# Reshaping a minibinder against a bacterial outer membrane barrel

The target was a bacterial outer membrane protein containing a beta-barrel domain. Its binding site lay mostly along strands rich in aromatic and small residues, with acidic side chains clustered at one end.

Target sequence: MKKLAVLVCLLAVATMASAQGKMSLGGNVGIYLPMGDFGDVANTGFGILPQFEYQMKPNLNLTGTVGYVSFGGESGTLYGMNYEYSYSDMPILVGAKYFFGEGKMKPYAMAKTGLHMFKAEATVGGFSASASETYFGIDAGVGFEMPMGEKMNLDVAGGFESIFSEGESSNSLVISAGIKYFLK

Starting minibinder, 63 residues: DFIYKAVPKFTPLALQYIYDVRKKVAEEGLDLSDKELTDIIQKGLVALAKEVFGIDNVDVPPN

Folding the sequences together gives this model.
């Protein structure tokens, strides 16, 4: 029992060491186009999305993504008083990228899932109010990577994001671009 | 409701509440300082926000 546990620990450490050089760290900026019911109350969103990738197989990378996305809402006047509201989202997502093709440009399909800390903020007649809640979401899309230097790729993608609560959803089209830097 | 649907419902109700409170204070000639009135409105907005959003994670900071 103890000898087996030690062997398993040594194998796990060796596996992590042999995975060195298959990792990359990137950062994307995203444009979020709200749709449906969400599109009725939110304007175009803009996000910054750090992403970690691990090459599990030659054509399959696992991804970890965190981000911050800001959406505008509406403003106006009612009862002689001003109002304005807006939204933000802080996702924590895990997923995969599957690459196909053999050229310098590497097309891929991707999917991600995880948690979104979603926040709504309002100013009403000089008072501020906010509400926040954590929801589950999914992203799916396609993109491509292209060499940009010895250790860097350009990464461009388009996809769809849904965030769910009790049979309702916020839905957005997402277009993103960024750089992926390969770690040793 | 998803909170993105709740905030558009909240804003007109909040403004109506502020308007109604200020109007009633003026019509009845209540002797309230600006700070007292603001505190009353802020507390009412907290209650309204919790009701409309249907969650406890709401914030209406003091003015």

All structures and binding outcomes here were predicted by computation, and none was backed by experiment. Each round altered the template, meaning the best design so far, and changes were carried forward only if predicted binding improved.

## The first helix and its neighbours

Round 1 made Y4L in the binder's first helix. Tyr4 had touched the target's Asp37, Phe38, Val41, Tyr87, Phe118, Ser169 and Ser170, and hydrogen-bonded to the Ser169 backbone. Predicted affinity was greatly diminished versus the template. Leu4 kept only the three aromatic partners, and its shorter, branched shape may have fitted poorly among them.

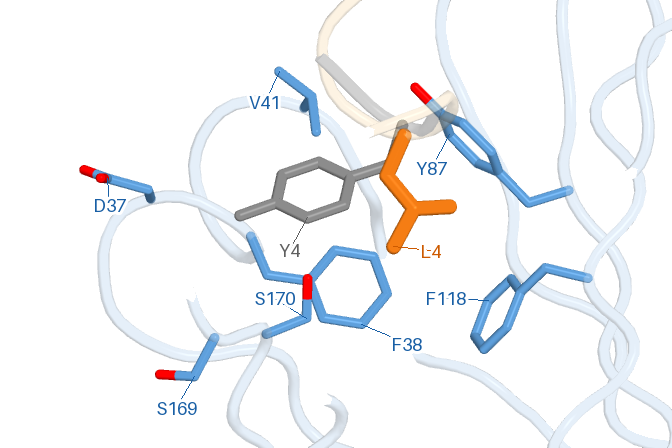
Y4L, with the old side chain in gray, the new in orange, and target residues including Phe38, Tyr87 and Phe118 in blue. Dashes in these pictures mark polar contacts in a single prediction; a bond that most other predictions lack is treated as absent in the text.

Round 2 tried T11Y further along that helix, where Thr11 had rested against the target's Val124. With tyrosine in the binder, predicted affinity fell. The ring reached the target's Tyr83 and Tyr85 but left Val124, suggesting that it was too large for the original niche.

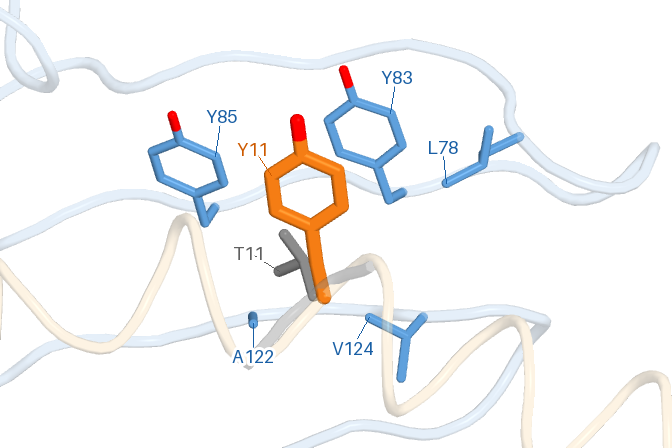
T11Y beside target residues Tyr83, Tyr85 and Val124.

Round 3 combined L15K and I41V. Leu15 had nestled among the target's Leu78, Tyr79, Met81, Tyr83 and Val124, while Ile41, in the binder's second helix, met target Phe127. Compared with the template, this binder showed a large loss of predicted affinity. The pose shifted, Lys15 kept only Leu78, and the new valine had no stable partner. A charge probably suited this greasy patch badly, although neither change was tested alone.

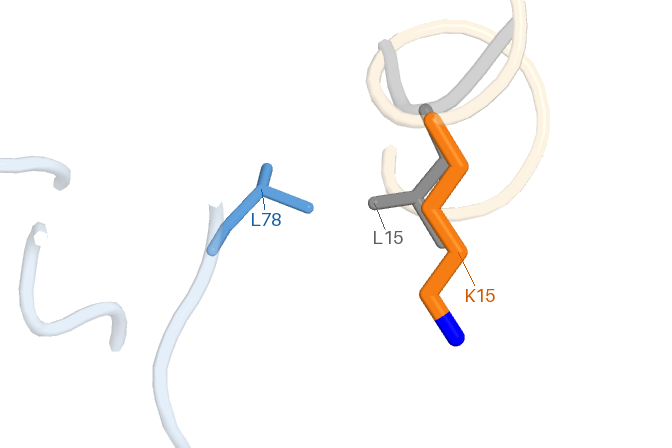
L15K near target Leu78, with the old binder overlaid on the new pose.

Round 4 returned to the binder's Tyr4 and its aromatic pocket with Y4M. Modelled binding held about steady, so tyrosine stayed. Met4 touched the same target residues as leucine had, so those contacts did not explain the difference. Perhaps the flexible, unbranched methionine adapted better to the pocket.

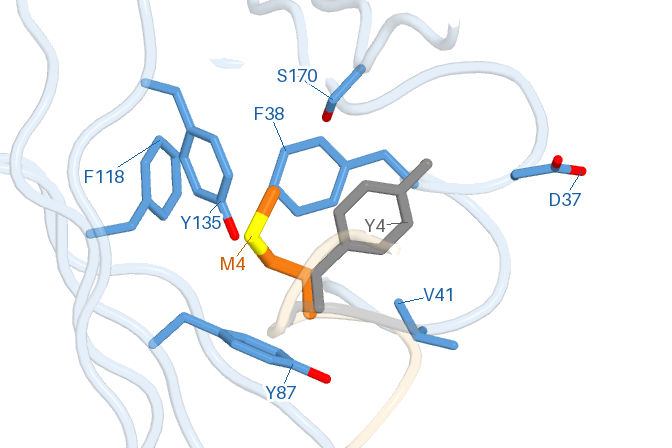
Y4M among target residues Phe38, Tyr87 and Phe118.

## The amino terminus and the two helices

Round 5 paired F2E with I3M. Phe2, in the binder's opening loop, had covered a broad target patch including Phe118, Tyr135, Ile163 and Phe164, while Ile3 touched Phe118, Lys119, Ala120 and Ser132. The pair was flagged for a predicted loss of affinity. Glu2 met only the target's like-charged Glu168, and position 3 lost its backbone hydrogen bond to Tyr135. Repulsion and lost aromatic packing were plausible causes, but the two changes were not separated.

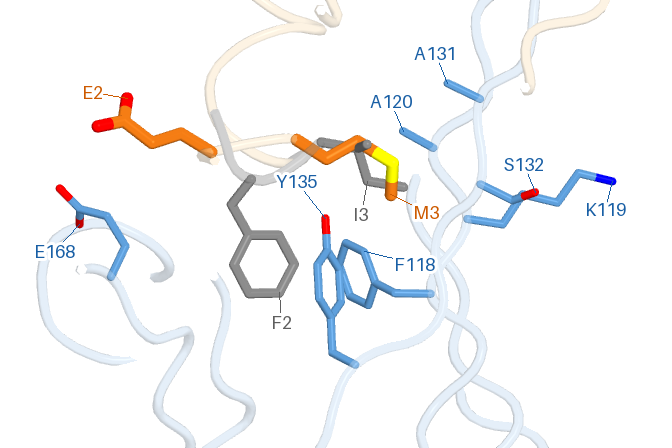
F2E and I3M with target residues including Phe118, Tyr135 and Glu168.

Round 6 made F53L in the second helix, where Phe53 had leaned on the target's Ala131. The computed verdict was much weaker binding. Leu53 made no lasting contact, binder Phe10 left target Ala129, and binder Asn57 lost its backbone bond to target Ser132. A large ring may have been needed to reach this flat surface and brace nearby contacts.

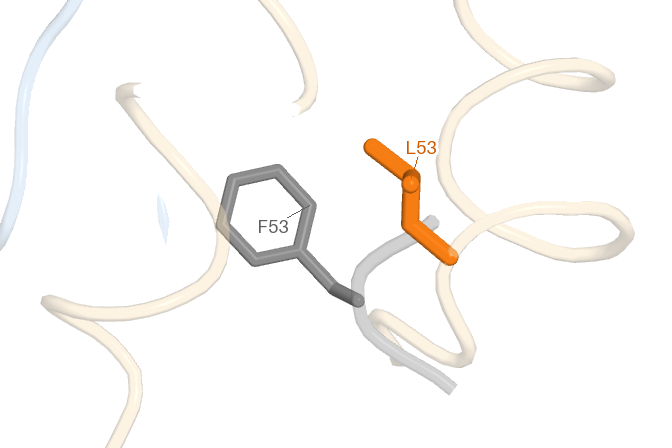
F53L, with the old binder overlaid on the new pose.

Round 7 tested K5N in the first helix, where Lys5 had formed salt bridges with the target's Asp37 and Glu168. Predicted affinity was diminished versus the template. Asn5 hydrogen-bonded to Glu168 but made neither bridge, and was probably too short to lie against this acidic pair.

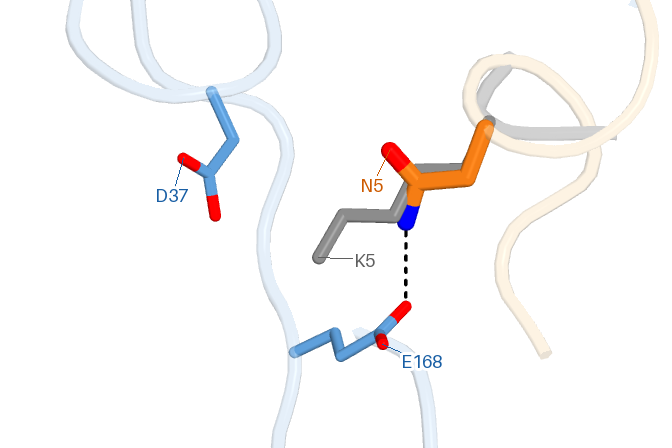
K5N beside target residues Asp37 and Glu168.

Round 8 combined D1G and T11V. The binder's Asp1 had sat near the target's Glu168, and Thr11 against target Val124. When both changes went in, predicted affinity rose, and this design became the template. The Gly1 backbone hydrogen-bonded to the target's Ser165 and Glu166, while Val11 kept Val124 and added Tyr83 and Tyr85. Relief of charge repulsion, better nonpolar packing, or both could have been responsible.

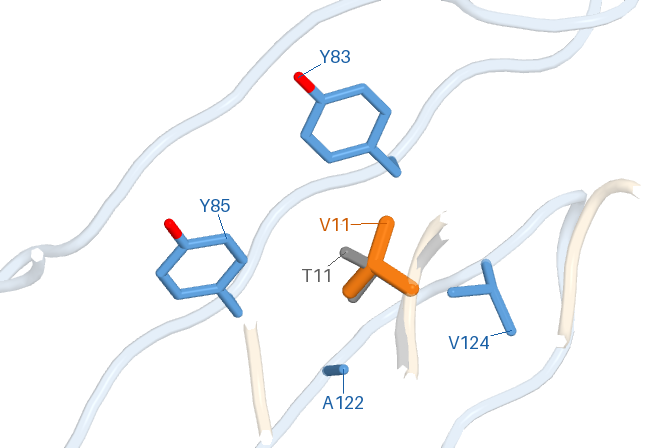
T11V among target residues Tyr83, Tyr85 and Val124.

Round 9 introduced L15F and I41L, where Leu15 had occupied the target patch around Met81 and Ile41 had touched target Phe127. Compared with the new template, the binder showed a large loss of predicted affinity. Both replacements kept the same partners, so their contacts offered no explanation. Altered shape may have strained the fit, since the binder's distant Phe2 lost touch with target Phe118.

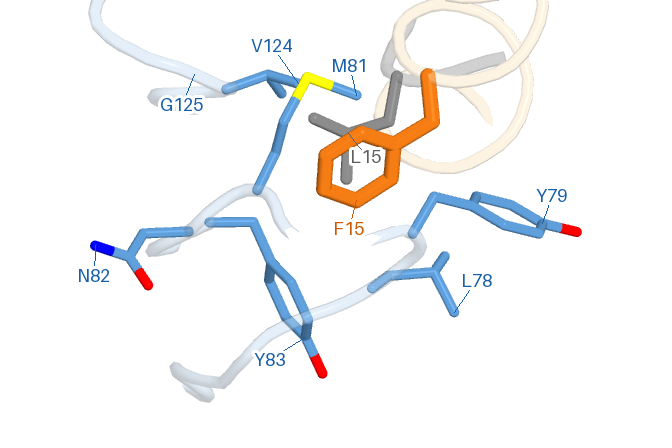
L15F with target residues including Leu78, Tyr79, Met81 and Tyr83.

Round 10 made K5Q and V7I. Lys5 had bridged the target's acidic pair, and Val7 had touched its Tyr85 and Tyr87. Modelled binding stayed about level, and neither change was kept. Gln5 both hydrogen-bonded to and lay against Glu168, while Ile7 added the target's Ala120, Glu121 and Ala122. Glutamine's reach may have served better than asparagine's, or the extra packing may have offset the lost salt bridges.

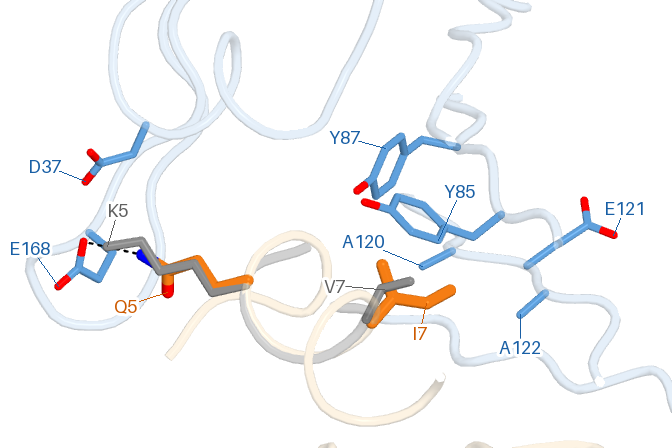
K5Q and V7I with target residues including Asp37, Tyr85, Tyr87 and Glu168.

## The binder's strand

Round 11 placed P61H in the binder's strand, where Pro61 had rested on the target's Ser128. The change was flagged for a predicted affinity gain and joined the template. His61 kept that contact and added a backbone-to-backbone hydrogen bond with Ser128, while binder Arg22 bonded to the backbone of target Gly125. Proline lacks an amide hydrogen, so the benefit may have come from better strand pairing more than from histidine's ring.

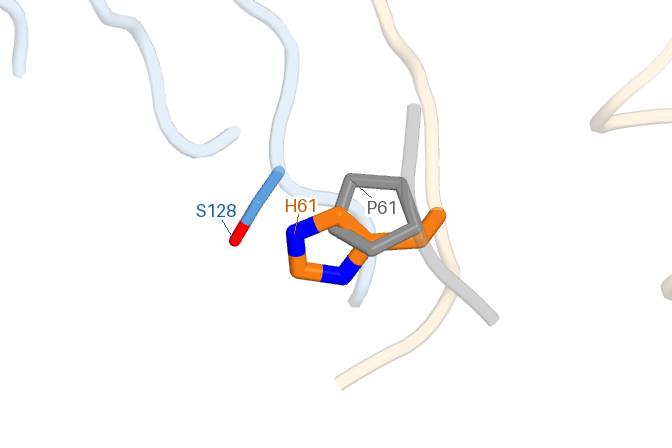
P61H beside target Ser128.

## The helical face against the barrel

Round 12 combined Y4V and V11F. Tyr4 had filled its aromatic pocket, and Val11 had touched the target's Tyr83 and Val124. The computed verdict was weaker binding than the template's. Val4 kept the aromatic partners but lost both hydrogen bonds, and Phe11 traded Val124 for Tyr85. Either could have hurt, as they echoed the earlier leucine at position 4 and tyrosine at position 11.

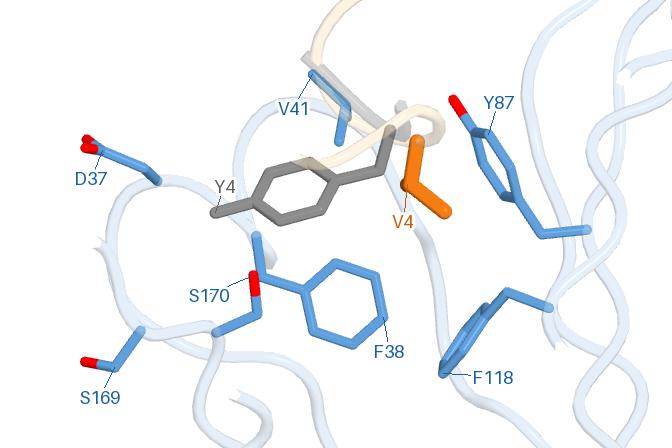
Y4V among target residues Phe38, Tyr87 and Phe118.

Round 13 tried Y19W, where the binder's Tyr19 had lain against target Tyr79. Predicted affinity was roughly retained, and the template stood. Trp19 met the same partner, suggesting that either ring could serve there.

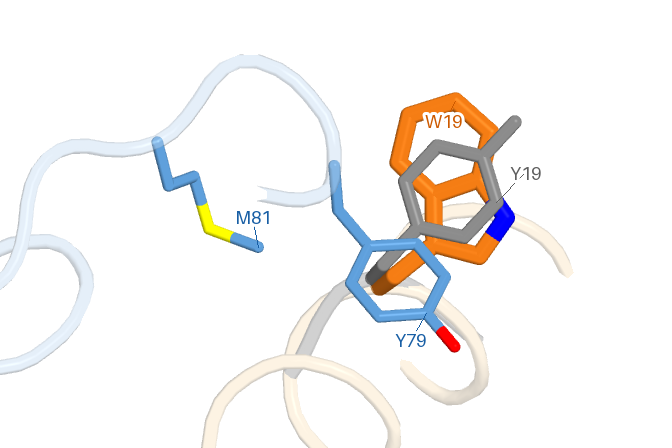
Y19W near target residues Tyr79 and Met81.

Round 14 made F10Q, where the binder's Phe10 had covered target Ala129. With glutamine in place, predicted affinity fell. Gln10 found no consistent partner, probably because a polar amide was a poor match for alanine's methyl group.

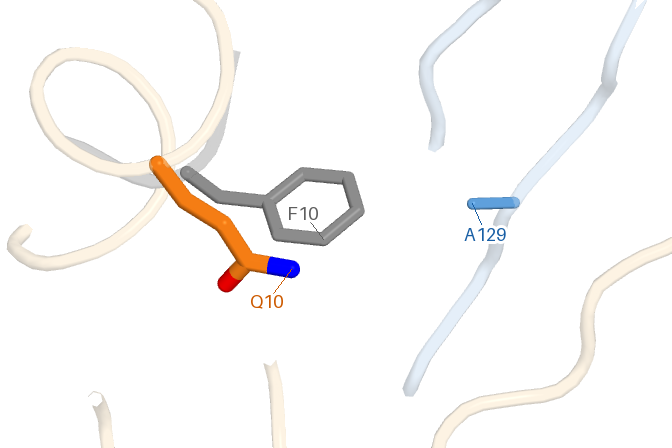
F10Q near target Ala129.

Round 15 paired I3V with F53W. Ile3 had touched target residues including Phe118, Lys119 and Tyr135, and Phe53 had met Ala131. This binder showed essentially no change in predicted affinity and was not adopted. Val3 kept its backbone bond to Tyr135, and Trp53 reached target Ser130 as well as Ala131. Gains may have balanced losses, which included the salt bridge from binder Lys5 to target Glu168.

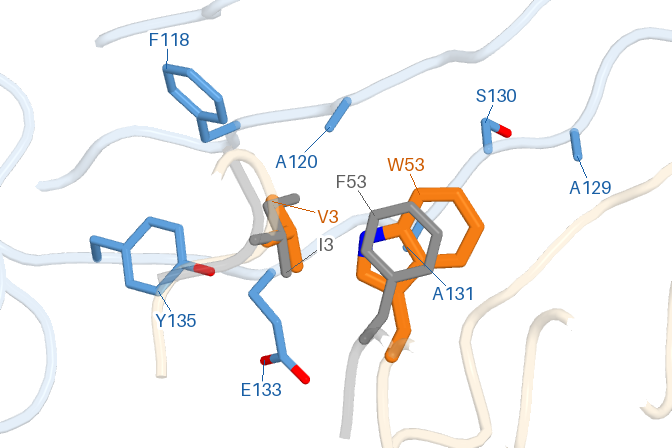
I3V and F53W with target residues including Phe118, Ser130, Ala131 and Tyr135.

Round 16 introduced V11R and N57T. Val11 had sat against the target's Tyr83 and Val124, while Asn57, in a binder loop, shared a backbone bond with target Ser132. Modelled binding deteriorated sharply. The pose moved, Arg11 made only a hydrogen bond to Tyr83, and Thr57 merely grazed the target's Ser130 and Ala131. A bulky charge in a nonpolar niche, disrupted backbone pairing, or both were likely causes.

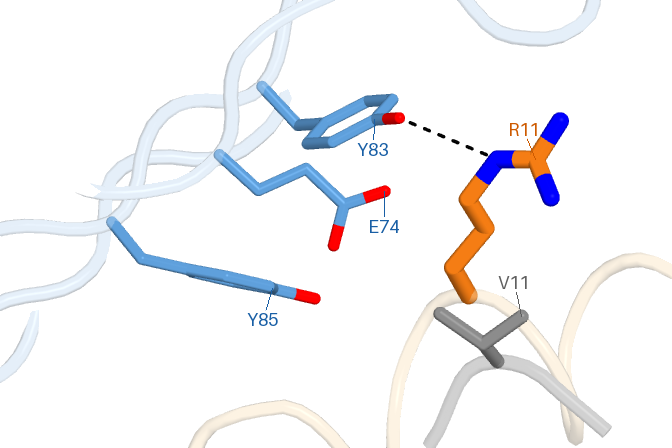
V11R near target residues Glu74, Tyr83 and Tyr85, with the old binder overlaid on the new pose.

Round 17 tested F10Y, again where the binder's Phe10 had covered target Ala129. It was flagged as about neutral for predicted affinity and was not kept. Tyr10 preserved the contact that glutamine had lost, suggesting that the ring mattered and an added hydroxyl was tolerated.

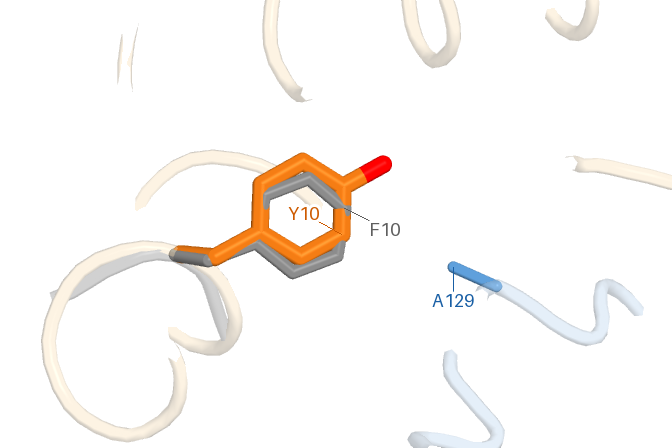
F10Y near target Ala129.

## The interface as a whole

The best design came from round 11 and carried D1G, T11V and P61H. It was predicted to bind far better than the starting design, with a confidently modelled interface.

Final sequence: GFIYKAVPKFVPLALQYIYDVRKKVAEEGLDLSDKELTDIIQKGLVALAKEVFGIDNVDVHPN

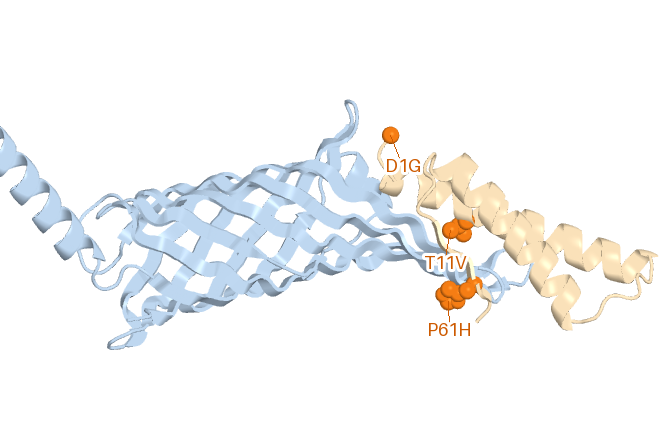
The final complex, with the target in pale blue, the binder in pale orange, and side chains that differ from the start as orange spheres.

The predictions favored a binder that laid a closely fitted nonpolar face on the barrel. Rings at binder positions 10 and 53 suited the target's small alanines, and position 19 accepted tyrosine or tryptophan. Position 4 took tyrosine or methionine, whereas designs with branched leucine or valine there fared worse. Position 11 did best when small enough to stay on target Val124. Keeping the binder's Phe2, Leu15 and Ile41 was also favored, though that evidence came only from paired changes.

Near the target's acidic residues, the preferred design had glycine at position 1 and lysine at position 5. Along the target strand from Gly126 to Ser132, it offered backbone hydrogen bonds from binder positions 57, 59, 61 and 63. The predictions argued against proline at 61 and asparagine at 5 and, less directly, against acidic residues at the amino terminus and charges at positions 11 and 15.